A binder for this site on the ADP-ribosyl cyclase/cyclic ADP-ribose hydrolase-like protein (isoform X1) of Veneridae clams faces two kinds of chemistry. A largely hydrophobic helix offers surface to bury, while the neighboring loops and helices present polar groups that are costly to strip of water unless they find new partners. The binder is a 66-residue miniprotein with two helices. All structures here are computed models, and the binding outcomes are predictions drawn from them, not measurements.

Target sequence: MVDMDSYYWKRLAVVAMVCFLYICTTESAPGTTLNINRIFLGRCLEYQELTKGTLIQPVKVNCTELWSVFAKAWIHKDPRSIVPSDFDEFFDTAKQTDLPKDKILLWSGTYGIAHEYSNQGRRYVTLEDSLIGYLVNGLTWCGMVCSKCDGINYVECPEFSDLPREANQAFWGGASRTFARTSSGMVRLMVSGTNENRQAYSKESYFGQFELPSLSSDVHLQVILVNFLDKIPLERCNTGSLVALQKDVESRGLSYSCTENPLDVLHLMCVSDPSATKCEIDRPTDVLSAPPSLPDVLSGRVRQRNELQDDFRVE

Starting binder: SHSEDIQALMRVLRYLIYLGKQDLKRRRARGEDETQATKDLREIVRLFKAMLEVLEPQWEKENNRV

A model of the two together, with the target as the first chain:
């Protein structure tokens, strides 16, 4: 076969297209996650073990109480009527006031690489590494008003765009605010300067609306501007929305710095996209060498199956 | 879940793009850049990148706080 490799590439393309079409044709507005209370309780109990060896101190919580105050915020309620204060008791009960100084990582538009950079709370701590974020990240929930049911809508939750803004942002806005209020010292913000569809900084982002206003005045905000290696940089630390970001940060009395692709983040991007020109190994690429095996390239994919490795490669 | 399925496909696509880019570099080094097999592989890599571009906003909608 002149194109044995070409034949296998075409087969891989067909399999990928089938998976892609399946995902794209599946409706994305599900109801409340099945067995959500059991998942929540399981995560709450598991969290103690997950934080061993991380920057996060052990928490002592009553998991059934925590479920009760979470559930009270939305069960038997019309999802359109939810307000941020409905979750106040949950946030007060679940918040961690002993998060490490100088180790908080905020992010906007950089979910995947931010979570690879945090390394499951081992290098930095994101909201999703905290108890609040860990308990509910990736779950769907919505209530319903009814007299002959448990008050949970298992069939269909409203799309975020169909909710009043206050209801839409009630949980994650409050969670973001709570997390930012408990942050101290040097706080890092990871944003992207290579996204054609959004600015690195937006006042309308969860960072802009909930986290920046909630940071204490003694915080130094260190912006990490991620310009992905296979994209054209659209913003630099001294251009575009980053200028507005610095102004807004300093107007709140916070100190500010910005670094584009700091070396540790560049190395992390090279693990995920080793073919990028800036990542080419100076050692001779031995054209007689076998190509890298799947496990060698995806040592981070083993971490994917071990959970907290994320989709930091949005490209 | 649907969110986990999106995430898994994106990870696989990133790996396939990496392997495809490396294969294209080897074919270019051998002077095979203009063969039909190389042109086909280049289009396949472009297809994988296009799939990622569709999946990224969908995944962010399901997993972001915005």
């Amino acid at each position: 076969m002149v194109d044995m490799d070409s034949y296998y590439w075409k087969r891989l393309a067909v399999v990928a297209m089938v998976c892609f079409l399946y995902i794209c044709t599946t409706e994305s507005a599900p109801g409340t996650t099945l067995n959500i209370n059991r998942i929540f309780l399981g995560r709450c109990l598991e969290y103690q073990e997950l934080t061993k060896g991380t920057l996060i101190q052990p928490v002592k919580v009553n998991c059934t109480e925590l479920w009760s105050v979470f559930a009270k915020a939305w069960i038997h309620k019309d999802p359109r009527s939810i307000v941020p204060s409905d979750f106040d008791e949950f946030f007060d009960t679940a918040k961690q006031t002993d998060l490490p100084k100088d180790k908080i990582l905020l992010w906007s538009g950089t979910y995947g690489i931010a979570h690879e950079y945090s390394n499951q709370g081992r290098r930095y701590v994101t909201l999703e590494d905290s108890l609040i974020g860990y308990l509910v990240n990736g779950l769907t929930w919505c209530g319903m008003v009814c007299s002959k049911c448990d008050g949970i809508n298992y069939v269909e939750c409203p799309e975020f765009s169909d909710l009043p803004r206050e209801a839409n942002q009630a949980f994650w806005g409050g969670a973001s605010r709570t997390f930012a209020r408990t942050s101290s010292g040097m706080v890092r913000l990871m944003v992207s300067g290579t996204n054609e569809n959004r600015q690195a900084y937006s006042k309308e982002s969860y960072f802009g609306q909930f986290e920046l206003p909630s940071l204490s005045s003694d915080v130094h905000l260190q912006v990490i501007l991620v310009n992905f290696l296979d994209k054209i940089p659209l913003e630099r630390c001294n251009t575009g929305s980053l200028v507005a970001l610095q102004k807004d940060v300093e107007s709140r009395g916070l100190s500010y710095s910005c670094t584009e692709n700091p070396l540790d983040v560049l190395h992390l991007m090279c693990v995920s996209d080793p073919s990028a020109t800036k990542c080419e190994i100076d050692r001779p690429t031995d054209v007689l060498s076998a190509p890298p095996s799947l496990p060698d390239v995806l040592s981070g994919r083993v971490r994917q199956r071990n959970e907290l490795q994320d989709d930091f490669r949005v490209e | 879940s649907h969110s986990e399925d999106i995430q898994a496909l994106m990870r696989v696509l990133r790996y396939l793009i990496y392997l495809g880019k490396q294969d294209l570099k080897r074919r270019r080094a051998r002077g095979e850049d203009e063969t039909q097999a190389t042109k086909d592989l280049r289009e396949i890599v472009r297809l994988f990148k296009a799939m990622l571009e569709v999946l990224e906003p969908q995944w962010e909608k399901e997993n972001n706080r915005v």

At the outset, both binder helices lie against the target helix that carries Trp9, Phe20 and Ile23, and the binder's C-terminal end reaches target Trp107 and Tyr111. Each mutant is compared with the parent sequence, meaning the best design up to that point.

## Mutant 1: W59M

Binder Trp59, late in helix 2, rests against target Tyr111. The prediction flags W59M as a swap that may do nothing for affinity, and the parent sequence stands. Met59 finds no steady partner, but the binder shifts and its Asn63 meets target Tyr111, perhaps offsetting the loss.

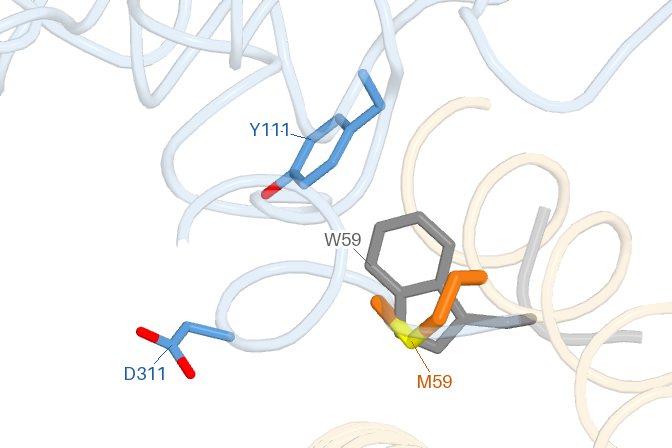
The W59M swap, with the old side chain gray, the new one orange, and target Tyr111 and Asp311 blue. Each close-up shows one of several predicted models, with close polar atoms joined by dashes; only those that persist from model to model count as bonds in the text.

## Mutant 2: E62R

Binder Glu62, in helix 2, only grazes target Ser28. In the event of E62R, predicted affinity stays about where it is, so Glu62 remains. Arg62 lies against target Pro30 in a shifted pose, while binder His2 loses its hydrogen bond to the backbone of target Ile23. Tolerance of a charge reversal suggests that charge matters little here.

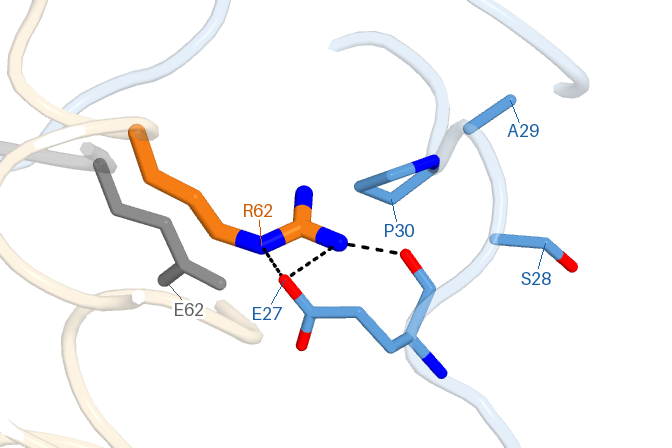
The E62R swap beside target Glu27, Ser28, Ala29 and Pro30.

## Mutant 3: Y18E

In helix 1, binder Tyr18 contacts target Pro274, Pro292 and Val297. With Y18E, the binder is expected to bind about as tightly, and the swap is not kept. The pose moves, and Glu18 has no lasting contact. The ring's packing apparently contributes little in this parent sequence.

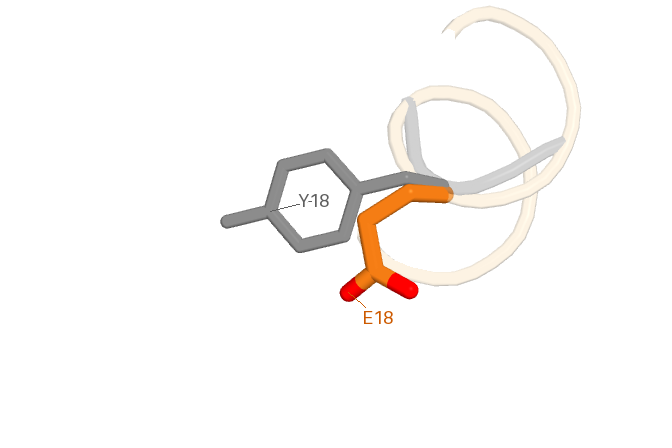
The Y18E swap, with the old binder laid onto the new pose and no target residue close enough to draw.

## Mutant 4: R65N

Arg65, in the binder's C-terminal loop, lies against target Trp107 and Trp172 and forms a salt bridge with target Glu128. Here R65N keeps predicted binding roughly steady, leaving the parent sequence unchanged. Asn65 merely brushes target Arg198, while the repositioned binder brings its His2 against target Glu27. The contacts do not explain why giving up so much costs so little.

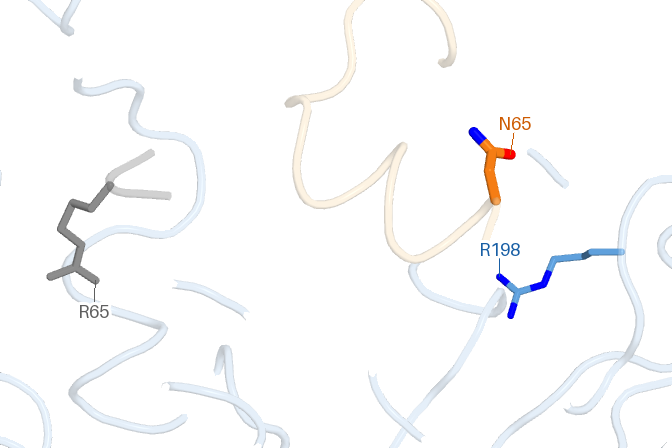
The R65N swap near target Arg198, with the old binder laid onto the new pose.

## Mutant 5: Y15Q

Binder Tyr15, in helix 1, leans on target Leu294 and Val297. Following Y15Q, the modeled complex is about equally stable, and Tyr15 stays. The binder shifts, leaving Gln15 without a consistent partner. As at binder position 18, contact with the target's C-terminal stretch seems dispensable.

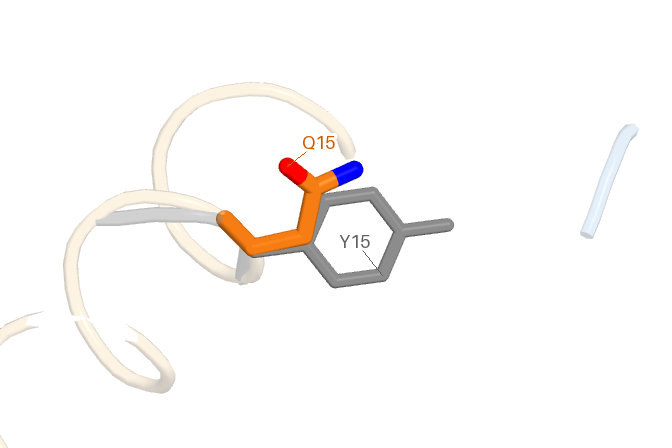
The Y15Q swap, with the old binder superimposed on the new pose and no target residue within drawing range.

## Mutant 6: W59F

This swap gives binder Trp59, the partner of target Tyr111, a smaller aromatic side chain. The prediction flags W59F as a gain in affinity, and the mutant becomes the parent sequence. Phe59 keeps the tyrosine contact, and in the adjusted pose binder Arg11 forms a salt bridge with target Glu116. Binder Asn63 and Asn64 also reach target Tyr111 and Gly109, respectively. Since methionine offers no predicted gain, the likely advantage is a ring that preserves packing yet is compact enough to let its neighbors approach.

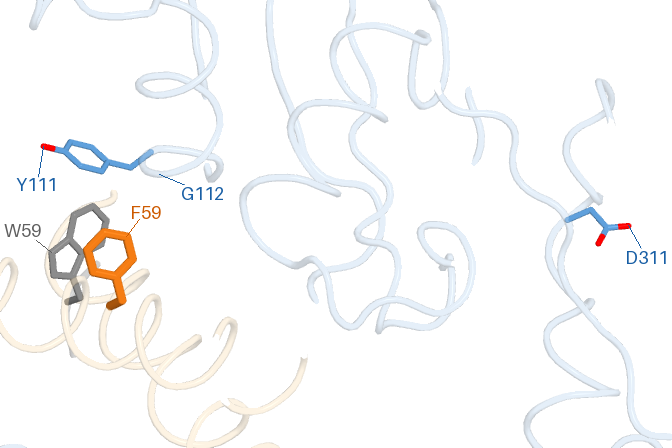
The W59F swap with target Tyr111, Gly112 and Asp311.

## Mutant 7: N64D

Asn64, in the binder's terminal loop, touches target Trp107 and Gly109 and hydrogen-bonds to the target backbone at Thr110 and Tyr111. In the event of N64D, affinity is predicted to increase greatly, so Asp64 joins Phe59 in the parent sequence. The aspartate trades those contacts for a salt bridge with target Arg198, and binder Glu60 gains hydrogen bonds to the backbone of target Tyr111 and Gly112. The benefit probably comes from adding a charge pair while a neighbor takes over the backbone bonding.

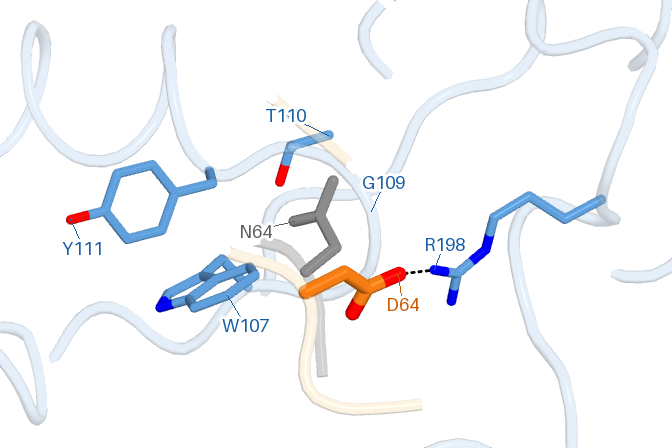
The N64D swap among target Trp107, Gly109, Thr110, Tyr111 and Arg198.

## Mutant 8: I6E

Binder Ile6, early in helix 1, sits against target Ile23. With I6E, the binder is expected to bind far less tightly, and the swap is dropped. Glu6 hardly reaches that isoleucine, and as the pose shifts, binder His2 loses its hydrogen bond to it and binder Asp5 its packing. A carboxylate is a poor partner for a hydrocarbon side chain and probably loosens this whole end of the helix.

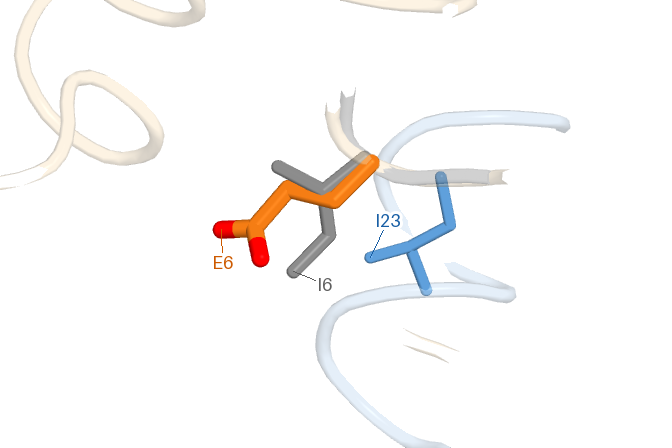
The I6E swap near target Ile23, with the old binder laid onto the new pose.

## Mutant 9: D23S

Binder Asp23, in helix 1, hydrogen-bonds to target Trp9. Here D23S lowers predicted binding sharply, so Asp23 is retained. Ser23 bonds to target Asp3 instead, the binder moves, and its distant His2 loses hydrogen bonds to the target backbone. The bond to the tryptophan may hold the helix in register, a job the replacement bond does not seem to do.

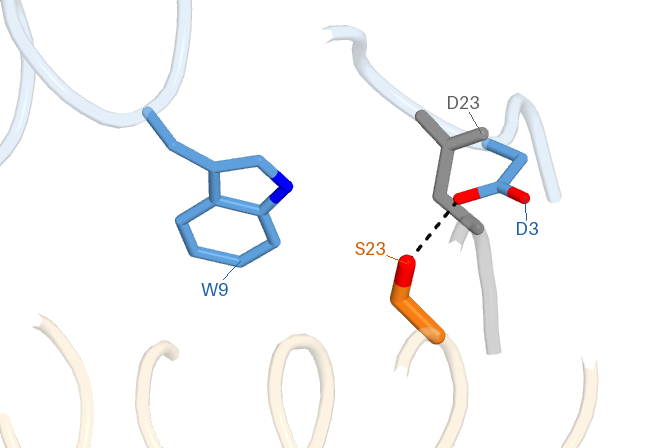
The D23S swap with target Asp3 and Trp9.

## Mutant 10: D64E

Binder Asp64 pairs with target Arg198, and glutamate carries the same charge one methylene farther out. Following D64E, the modeled complex is much less stable, and Asp64 stays. Glu64 makes no steady contact. Asparagine has the size without the charge and glutamate the charge without the size, so this loop position appears to need both.

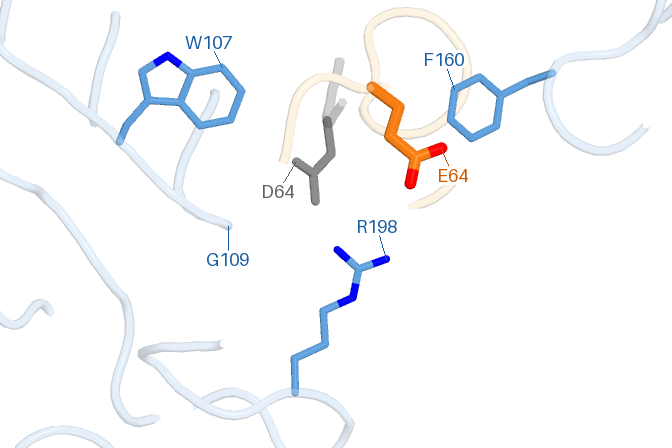
The D64E swap with target Trp107, Gly109, Phe160 and Arg198.

## Mutant 11: E60L

Binder Glu60, in helix 2, hydrogen-bonds to the backbone of target Tyr111 and Gly112. The prediction flags E60L as a large loss of affinity, and the parent sequence stands. Leu60 finds no stable partner, the pose changes, and binder His2 loses its bonds to the target backbone. A leucine side chain cannot accept hydrogen bonds, which probably leaves this end of the helix poorly anchored.

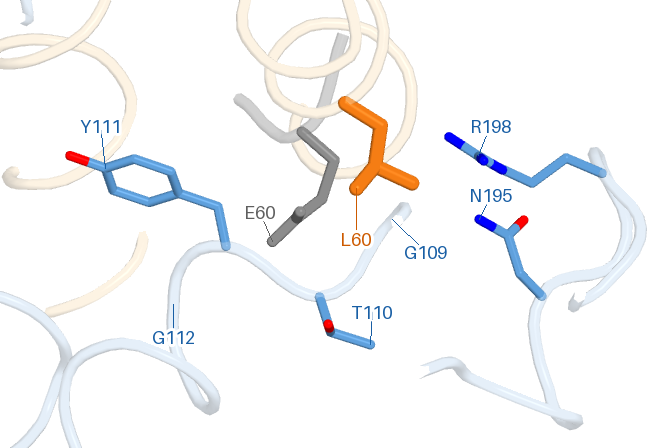
The E60L swap near target Gly109 through Gly112, Asn195 and Arg198.

## Mutant 12: L19R

Binder Leu19, in helix 1, lies against target Trp9. In the event of L19R, affinity is predicted to change little, and Leu19 remains. Arg19 contacts the same tryptophan. Arginine's aliphatic stem and flat cationic head can both lie along an aromatic ring, which may explain the tolerance.

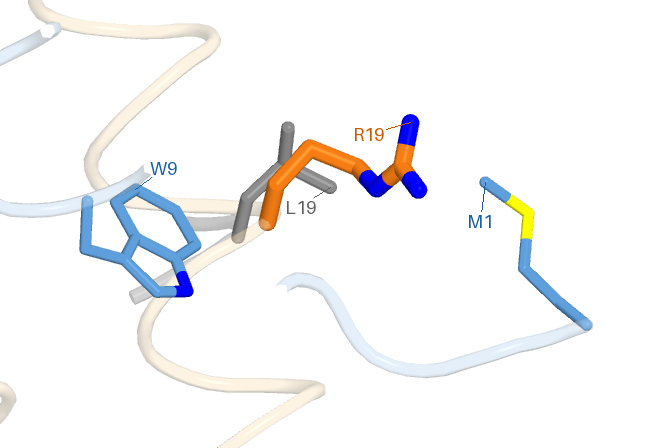
The L19R swap beside target Met1 and Trp9.

## Mutant 13: I17K

Binder Ile17, in helix 1, has no regular contact with the target. With I17K, the binder is expected to bind more tightly, and Lys17 enters the parent sequence. It forms a salt bridge with target Asp273 and both touches and hydrogen-bonds to target Ser275. These additions seem to outweigh the packing lost between binder Phe48 and target Ala16, and between binder Phe59 and target Gly112.

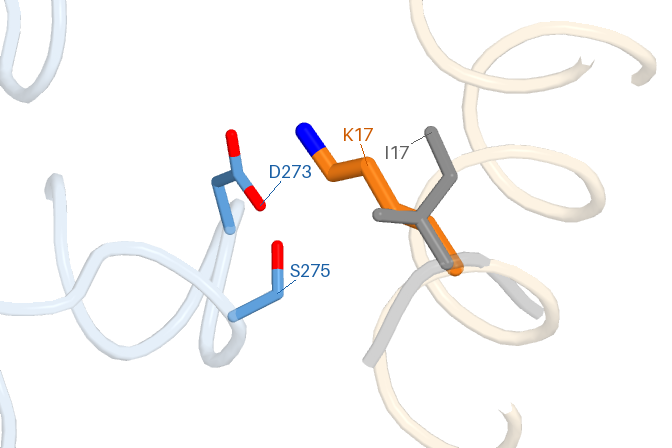
The I17K swap with target Asp273 and Ser275.

## Mutant 14: N63S

Binder Asn63, at the end of helix 2, rests on target Tyr111. Here N63S lowers predicted binding greatly and is set aside. The mutant cannot be placed reliably on the target, so its contacts are unknown. Serine may be too short to reach the tyrosine, but this is conjecture.

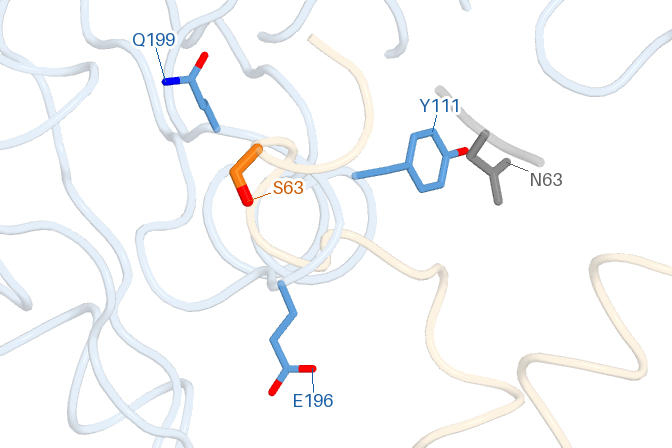
The N63S swap, with the mutant laid onto the earlier design's pose near target Tyr111, Glu196 and Gln199.

## Mutant 15: G20Y

Binder Gly20, in helix 1, makes only glancing contact with target Trp9. Following G20Y, the complex is predicted to be far less stable, so Gly20 stays. No trustworthy pose emerges to show why. Plausibly, glycine leaves room for the target's tryptophan, and a bulky ring competes for that space.

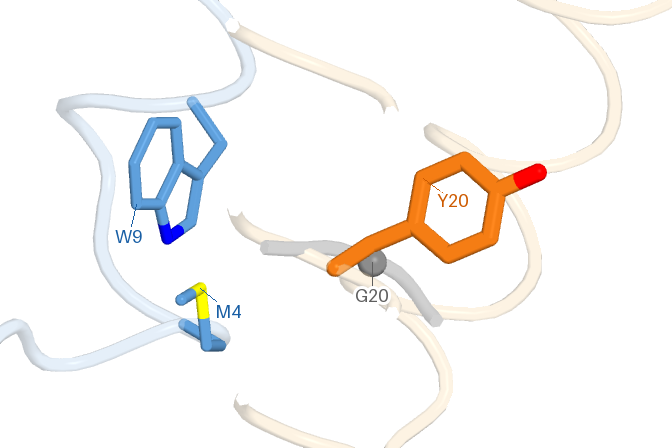
The G20Y swap near target Met4 and Trp9.

## Mutant 16: K17Y

From helix 1, binder Lys17 engages target Asp273 and Ser275. The prediction flags K17Y as a steep fall in affinity, and Lys17 is kept. In the altered pose, Tyr17 only skims target Asp230, and binder His2 loses its bonds to the target backbone. Isoleucine also lacks the salt bridge, so a penalty this large may reflect the ring's bulk as well as the missing charge.

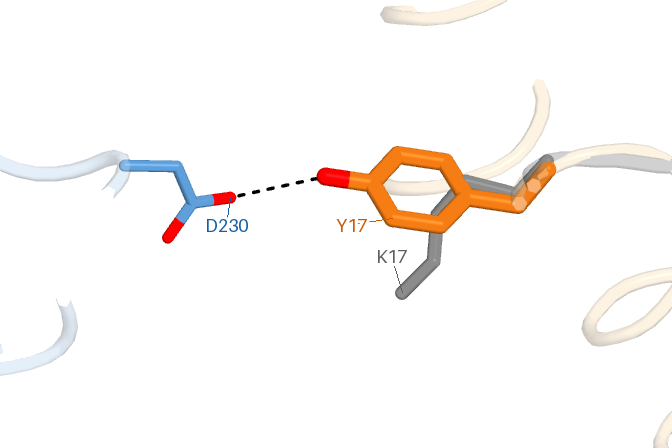
The K17Y swap near target Asp230, with the old binder laid onto the new pose.

## Mutant 17: R27M

Binder Arg27, late in helix 1, lightly brushes target Asp3, Asp5, Ser6 and Trp9. In the event of R27M, predicted affinity stays roughly level, and the parent sequence is unchanged. Met27 has no persistent contact. Merely placing a positive charge near acidic residues seems to contribute little.

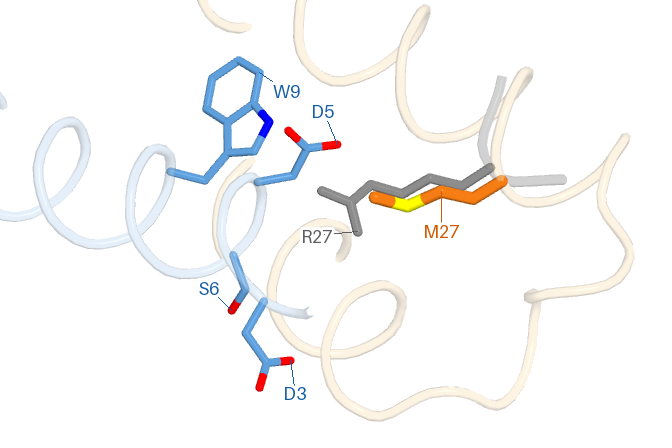
The R27M swap with target Asp3, Asp5, Ser6 and Trp9.

## What the target asks of a binder

The best design overall is I17K+W59F+N64D. It is predicted to bind far more tightly than the starting binder, and its interface is modeled with confidence.

Final binder: SHSEDIQALMRVLRYLKYLGKQDLKRRRARGEDETQATKDLREIVRLFKAMLEVLEPQFEKENDRV

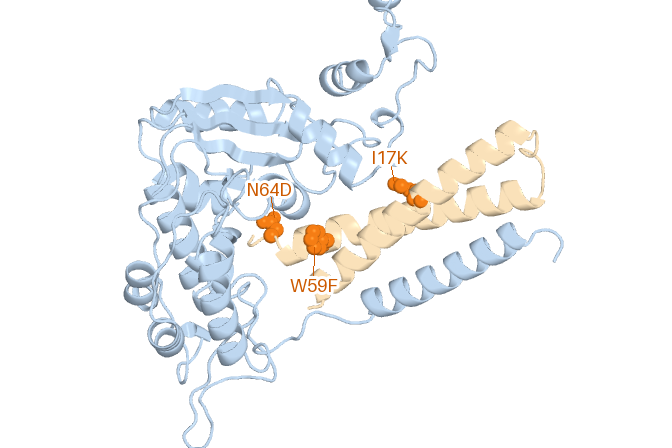
The whole final complex, with the target pale blue, the binder pale orange and the side chains of I17K+W59F+N64D as orange spheres.

The predictions favor a hydrophobic face along the target helix from Trp9 to Ile23. Binder Ile6, Leu9, Leu41, Ile44, Leu47, Phe48, Met51, Val54 and Leu55 supply it, although only Ile6 is varied here. Around target Trp9, they favor a hydrogen-bonding aspartate at binder position 23 and glycine at 20, with either leucine or arginine at 19.

Beyond that helix, they favor closely fitted side chains. Binder Lys17 pairs with target Asp273, and the short acid of binder Asp64 with target Arg198. Target Tyr111 is met by the binder's compact aromatic Phe59, backbone-bonding Glu60 and amide-bearing Asn63. Binder positions 15, 18, 27, 62 and 65 tolerate the swap tried at each, at least in the parent sequence of the time.

The changes to avoid in the binder, according to the predictions, are an acid at position 6, a bulky ring at 17 or 20, shortening to serine at 23 or 63, a hydrophobic side chain at 60, and a longer acid at 64.